# Interface edits in a minibinder against an alphaproteobacterial chemotaxis protein

The target was a chemotaxis protein from Alphaproteobacteria, possibly a single domain of it.

Target sequence: MDAFSTDTLTGAGMGLAAAGALAGLRWLVMGKAREIDGLPAQVQALRLDLVRTGARLDRAEADIANDKAGRRAFGTVEILVSKISADIGHLSADLQKLSDRHERGNQEIWAAIDRMRGAG

Starting binder: SLEERLEEIEELEKELLKKLSEAKKKDSDDPEGQQEDVKTIIKKAKKLRDLLMEFAEELEEEEE

Modelled complex:
Amino acid sequence: MDAFSTDTLTGAGMGLAAAGALAGLRWLVMGKAREIDGLPAQVQALRLDLVRTGARLDRAEADIANDKAGRRAFGTVEILVSKISADIGHLSADLQKLSDRHERGNQEIWAAIDRMRGAG
Amino acid sequence: SLEERLEEIEELEKELLKKLSEAKKKDSDDPEGQQEDVKTIIKKAKKLRDLLMEFAEELEEEEE
């Protein structure tokens, strides 16, 4: 039995567009990556997985040429898309954790400033 | 910039997932349409991979 199903692919894909994940990646891009100890290893693992997934996409392309109705190739491609989406989700989730800690501190500072100004 | 590249990645991912969902609905009634959709999905997935590879490379440059 395969580890993935059609339902799994649908669920994994929906989580990657979350605004919080984008905010986390945007924060990293703004050049504050010094506080992320594990990021270089995660980026390297991502690059290796992308190379493997690319090779599997090439093989799925060949399977289409041999697949009379496209159903076998479709299942393979669903699995590969799910793996790419999961890789994006893992990276975004890790960046979101860091972004949430940093953004929470900022929001606490702004809330304290508002209280000192008398909420008014 | 990296911010713009991330937006391109997110847009392509959304388009890819939408196309995959549409292709799934064609399963029994339009096998030729489904096969064409699968070819398109593979092209988009390869493009997404390439964008992510470039993004990862740019992240490594920003660390220095």

Every structure and binding outcome described here was predicted by computation, not measured.

## The two binder helices

The variant I41Y/M53E ranked worse than the starting design. In the binder's second helix, Ile41 had rested against target Val77, and Met53 against target Arg47 and Leu50. The variant could not be placed reliably; either added bulk or a charge beside nonpolar surface may have been responsible.

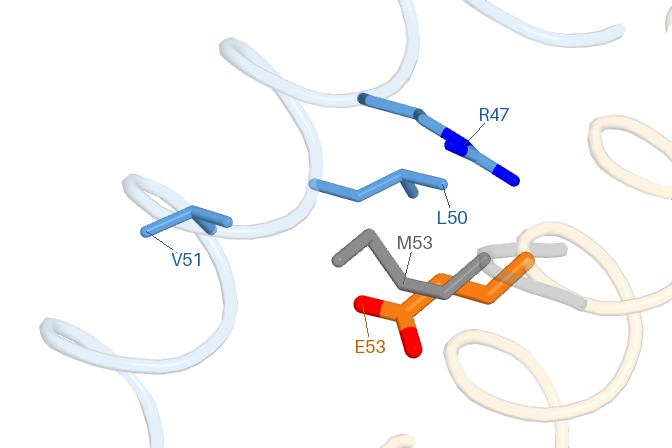
M53E beside target Arg47, Leu50 and Val51, with the old side chain gray, the new one orange and target residues blue. Only one of the repeated predictions is pictured each time, with dashes for its possible hydrogen bonds; some don't hold up in repeat predictions, and the text doesn't count them.

K24R left the ranking essentially unchanged and was not kept. Arginine preserved this first-helix position's contact with target Phe74 and added a salt bridge to target Glu78, without evident benefit.

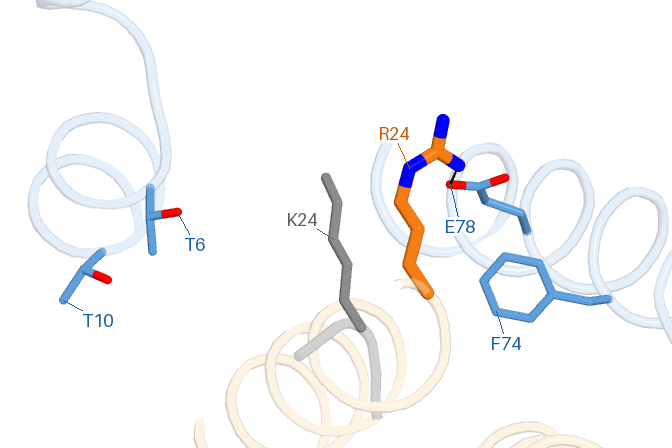
K24R with target Thr6, Thr10, Phe74 and Glu78.

L20W/V38W/I42R was less likely to bind, by the model, and gave no dependable complex. The original side chains, drawn from both helices, had covered a largely nonpolar target patch including Ile64, Phe74, Val77 and Val81. The larger replacements may have crowded it.

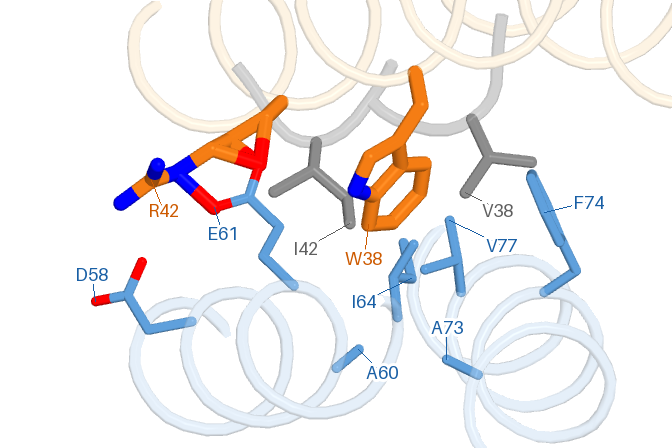
V38W/I42R with target Asp58, Ala60, Glu61, Ile64, Ala73, Phe74 and Val77.

L6R/K46N also ranked worse, and its placement was uncertain. Binder Leu6, in the first helix, had touched target Leu25, while binder Lys46, in the second, had formed salt bridges with target Asp58 and Glu61. Charging a nonpolar contact and removing those bridges were both plausible costs.

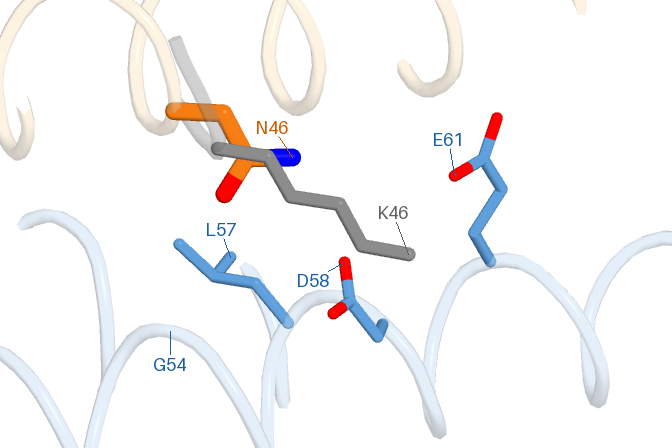
K46N with target Gly54, Leu57, Asp58 and Glu61.

## The amino-terminal end and the helical faces

L6F ranked better and became the current lead. The binder shifted, and position 6 exchanged target Leu25 for Leu91, Ser92 and Trp110. Binder Ile9 and Leu48 gained contact with target Ile88, and binder Glu10 hydrogen-bonded to target Ser92. The broader nonpolar ring may have favored this new seating.

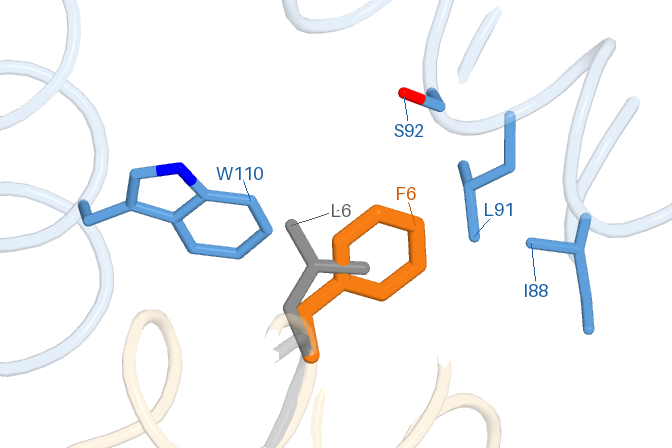
L6F with target Ile88, Leu91, Ser92 and Trp110, the old binder overlaid on the new pose.

K39V/K46R/L52V ranked far worse than the current lead. These second-helix positions had met target Ile64, the Asp58 and Glu61 pair, and Leu50 and Ile88, respectively. Shortening binder Leu52 could have left a gap, but without a reliable structure no edit could be singled out.

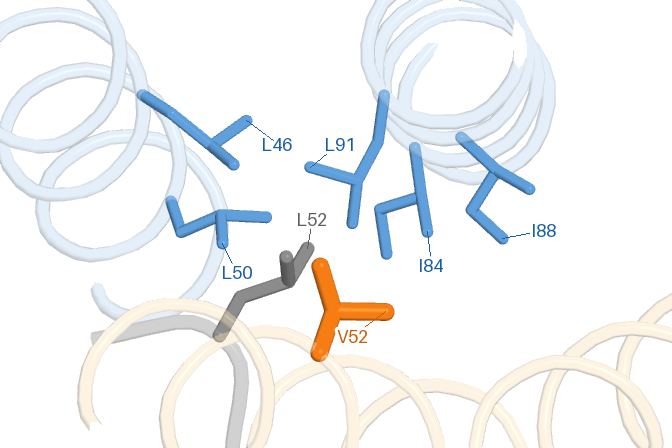
L52V with target Leu46, Leu50, Ile84, Ile88 and Leu91.

With S1Y/L20Y/E63F, the model judged binding far less likely and found no convincing arrangement. Binder Ser1 and Glu63, at the chain's ends, had hardly engaged the target, whereas Leu20 had nestled among target Phe74, Glu78 and Val81. As with tryptophan earlier, a large ring at position 20 was a possible cause.

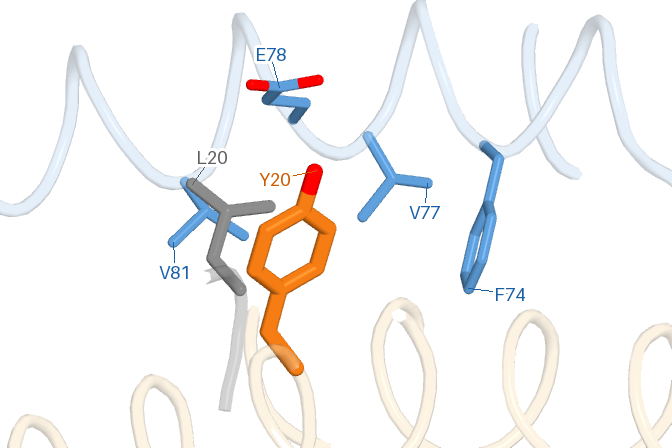
L20Y with target Phe74, Val77, Glu78 and Val81.

L2I/E13F ranked worse. In the first helix, position 2 left target Trp110, Ile113 and Asp114 for Val29, and Phe13 lay against target Ala18 and Ser85 without glutamate's hydrogen bond to the serine. The binder moved, parting its Ile9 from target Ile88 and turning its Phe6 toward target Leu22 and Leu25. The lost hydrogen bond may have contributed.

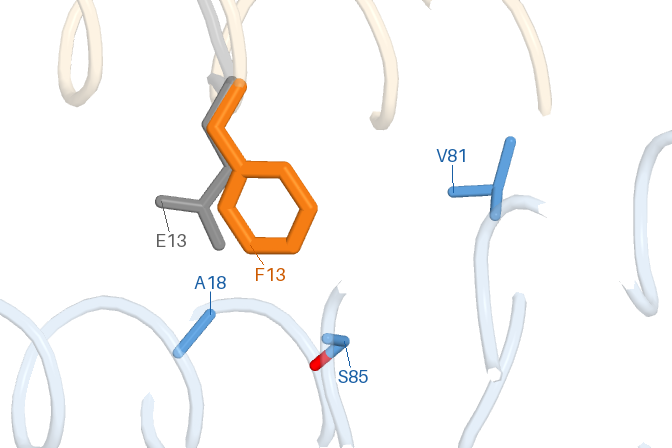
E13F with target Ala18, Val81 and Ser85, the old binder overlaid on the new pose.

## Around target Val77, Ser85 and Ser92

I42N was more likely to bind, by the model, and joined L6F in the current lead. Isoleucine had touched target Ala60, Glu61 and Val77; asparagine touched Ile64 and Val77. Binder Gln35 and Arg49 gained hydrogen bonds to the target backbone at Asp67 and Leu50, respectively. A small polar residue perhaps let the second helix settle more favorably.

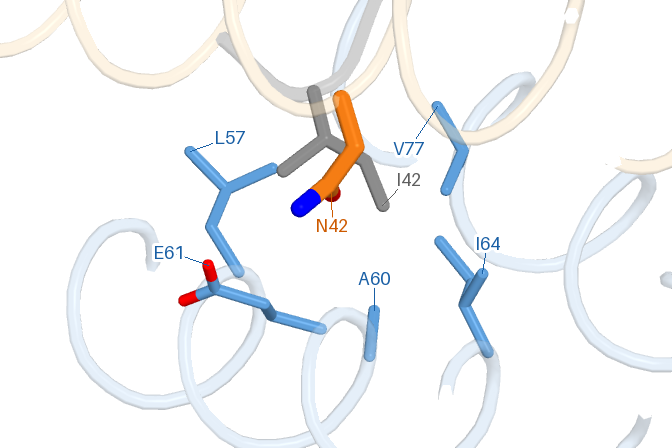
I42N with target Leu57, Ala60, Glu61, Ile64 and Val77.

F6Y/F55W/E62D ranked far worse. Tyr6 hydrogen-bonded to target Ser92, but both enlarged rings lost target Trp110 and met Leu95. Near the binder's carboxyl end, the shorter Asp62 lost target Met116 and Arg117. The binder shifted and gave up both backbone hydrogen bonds gained with I42N, suggesting that the disturbance spread along the interface.

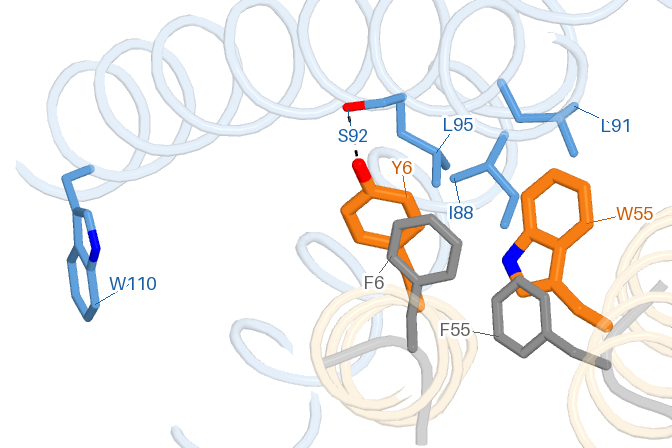
F6Y/F55W with target Ile88, Leu91, Ser92, Leu95 and Trp110.

E13Y/A23Y/Q35E made binding far less likely in the model, which produced no trustworthy complex. Binder Glu13 had hydrogen-bonded to target Ser85, Ala23 had abutted target Phe74, and Gln35 had bonded to the target backbone at Ile64 and Asp67. The tyrosines may have been too large, and glutamate cannot donate hydrogen bonds as glutamine does.

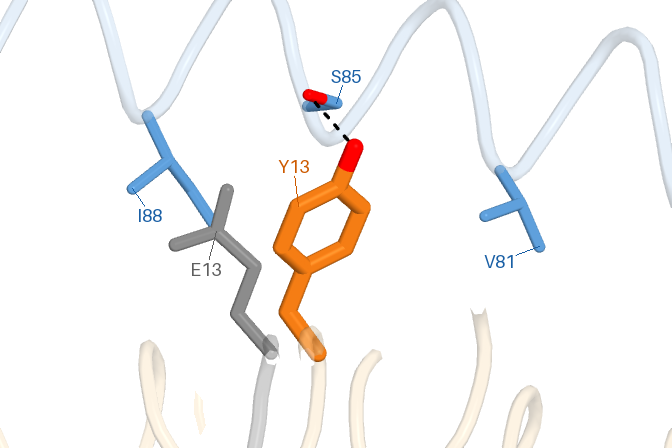
E13Y with target Val81, Ser85 and Ile88.

K24F/Q35L/N42I likewise ranked far worse and could not be positioned with confidence. Nonpolar replacements could sustain neither binder Lys24's salt bridge with target Glu78 nor binder Gln35's bonds to the target backbone, and N42I undid an earlier gain. Any of these could have mattered.

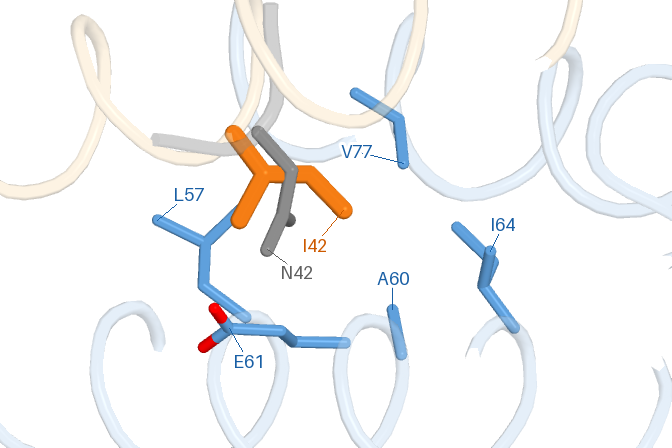
N42I with target Leu57, Ala60, Glu61, Ile64 and Val77.

E13D/D27E ranked better, and both first-helix edits were carried forward. Asp13 kept the hydrogen bond to target Ser85 and the contact with target Ile88, while position 27 had no stable partner before or after. Binder Leu17 reached target Ser85, but binder Gln35 lost its bond to target Asp67. These small changes did not clearly explain the gain.

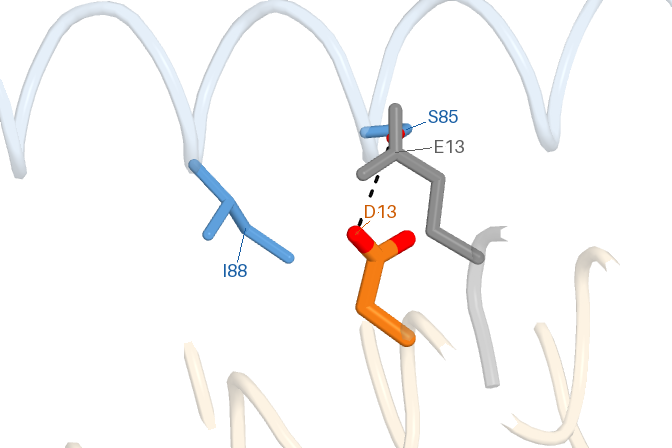
E13D with target Ser85 and Ile88.

## The carboxyl-terminal end and the second helix

K24R/Q35K/E63F was more likely to bind, by the model, and became the current lead. Arg24 retained lysine's contacts with target Phe74 and Glu78, and Lys35 formed a salt bridge with target Asp67. Where Glu63 had only grazed the target, Phe63 lay among target Leu28, Ile36, Leu39, Pro40 and Val43. Binder Phe6 also gained target Ala21 and Leu25. Both charge pairing and nonpolar burial plausibly helped, but their shares were not separated.

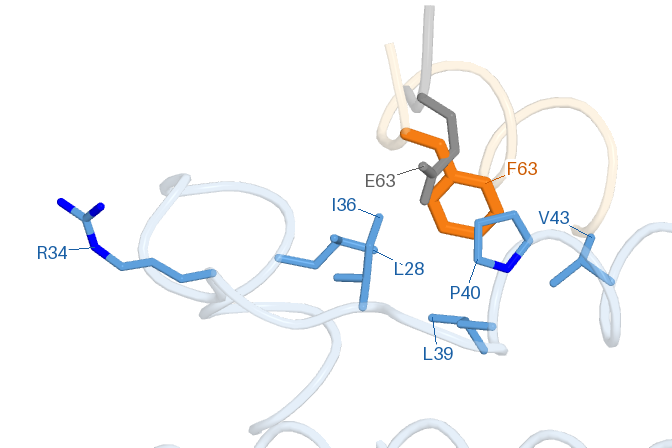
E63F with target Leu28, Arg34, Ile36, Leu39, Pro40 and Val43.

F63T ranked about level with the current lead, which kept Phe63. Threonine touched only target Ala33 and Pro40, while binder Leu59 picked up target Val43. The ring's extensive contacts therefore appeared dispensable.

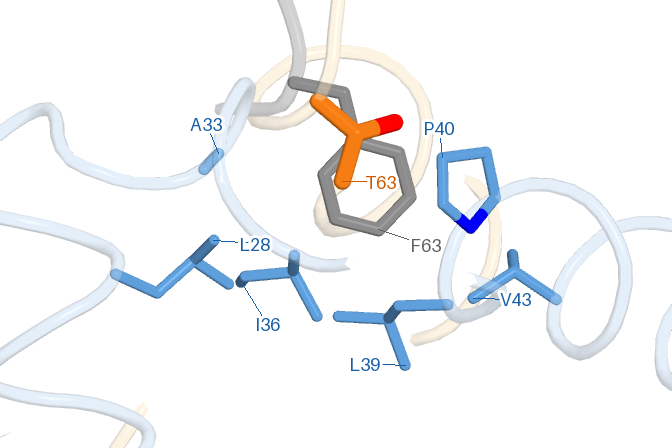
F63T with target Leu28, Ala33, Ile36, Leu39, Pro40 and Val43.

F6R/L16Y/F63M ranked far worse. Arg6 hydrogen-bonded to target Ser92 but abandoned Ala21, Leu22 and Leu25, and binder Glu3 lost its salt bridge with target Arg26. Tyr16 lost leucine's contact with target Val81. Because Met63 kept target Leu39, Pro40 and Val43, and threonine had been tolerated there, the first-helix edits were the likelier causes.

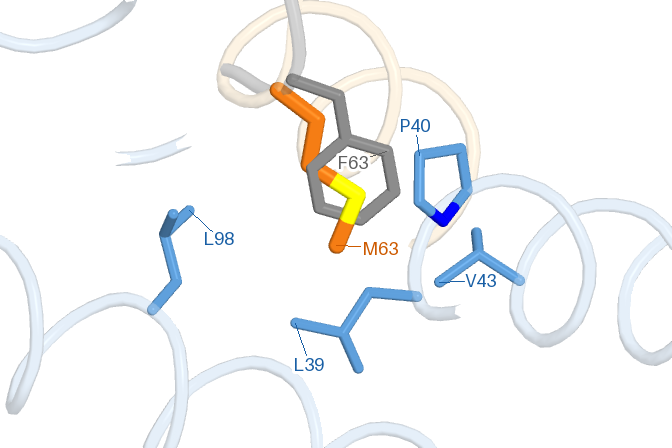
F63M with target Leu39, Pro40, Val43 and Leu98, the old binder overlaid on the new pose.

L48F lowered the modelled likelihood of binding. In the middle of the second helix, phenylalanine met target Ile84 and Ile88 just as leucine had. Binder Leu52 and Leu59 gained contacts, but binder Val38 and Ile41 lost target Val77, and binder Leu17 lost target Ser85. The ring may have wedged these surfaces apart.

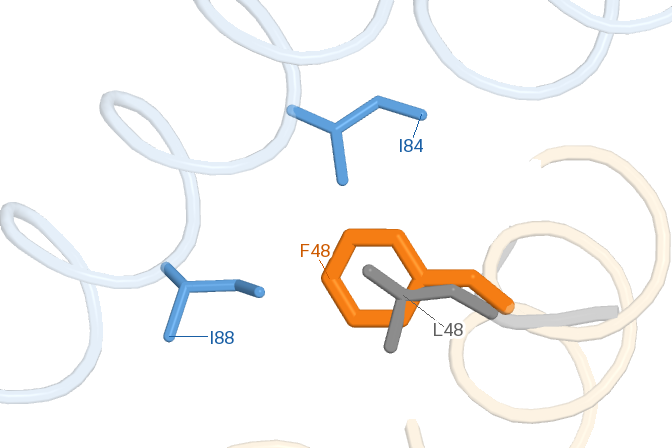
L48F with target Ile84 and Ile88.

N42I/F63E ranked worse. Ile42 regained target Ala60 and Glu61 but lacked the hydrogen bond that Asn42 made to the backbone of target Leu57 in the current lead. Glu63 retained only target Pro40. The result agreed with the earlier preference for asparagine, although a charge beside the nonpolar patch may also have counted.

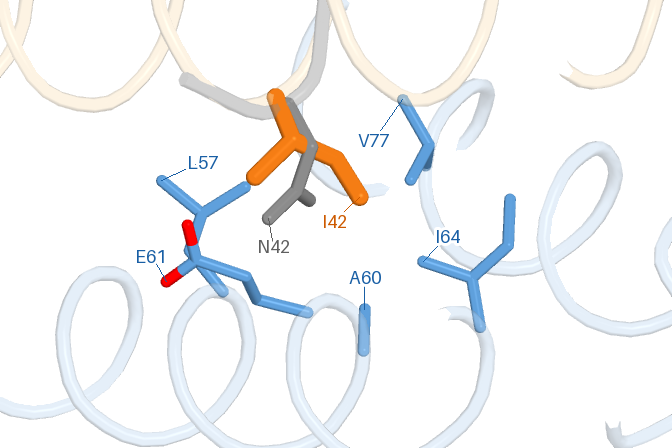
N42I with target Leu57, Ala60, Glu61, Ile64 and Val77.

## The whole interface

The best design carried L6F/E13D/K24R/D27E/Q35K/I42N/E63F. It ranked far better than the starting binder, and its interface was predicted with confidence.

Final binder: SLEERFEEIEELDKELLKKLSEARKKESDDPEGQKEDVKTINKKAKKLRDLLMEFAEELEEEFE

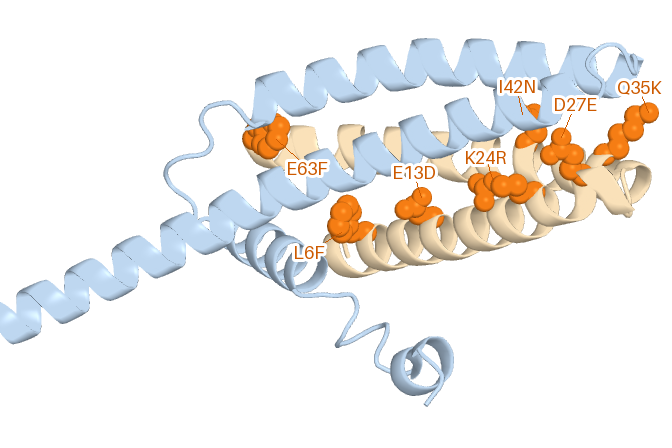
The final complex, with the target pale blue, the binder pale orange and side chains differing from the start as orange spheres.

The predictions favored a nonpolar face spanning both binder helices: Leu16, Leu20, Ala23, Val38 and Ile41 against target Phe74, Val77 and Val81, and binder Ile9, Leu48 and Leu52 around target Ile88. The clearest preferences, each from a single edit, were phenylalanine over leucine at binder position 6, asparagine over isoleucine at 42, and leucine over phenylalanine at 48. Position 63 accepted phenylalanine or threonine.

Around this face, the favored design offered complementary polar groups, though their individual value was less certain. Binder Asp13 hydrogen-bonded to target Ser85. Basic residues at binder positions 24, 35 and 46 paired with target Glu78, Asp67, and both Asp58 and Glu61, respectively. Binder Glu3 met target Arg26, and binder Glu57 and Glu60 met target Arg47.

The predictions disfavored variants with arginine or tyrosine at binder position 6, aromatic rings at 13, 16, 20, 23, 38 or 41, or glutamate or leucine at 35. Those edits always came with others, so they remained cautions rather than isolated effects.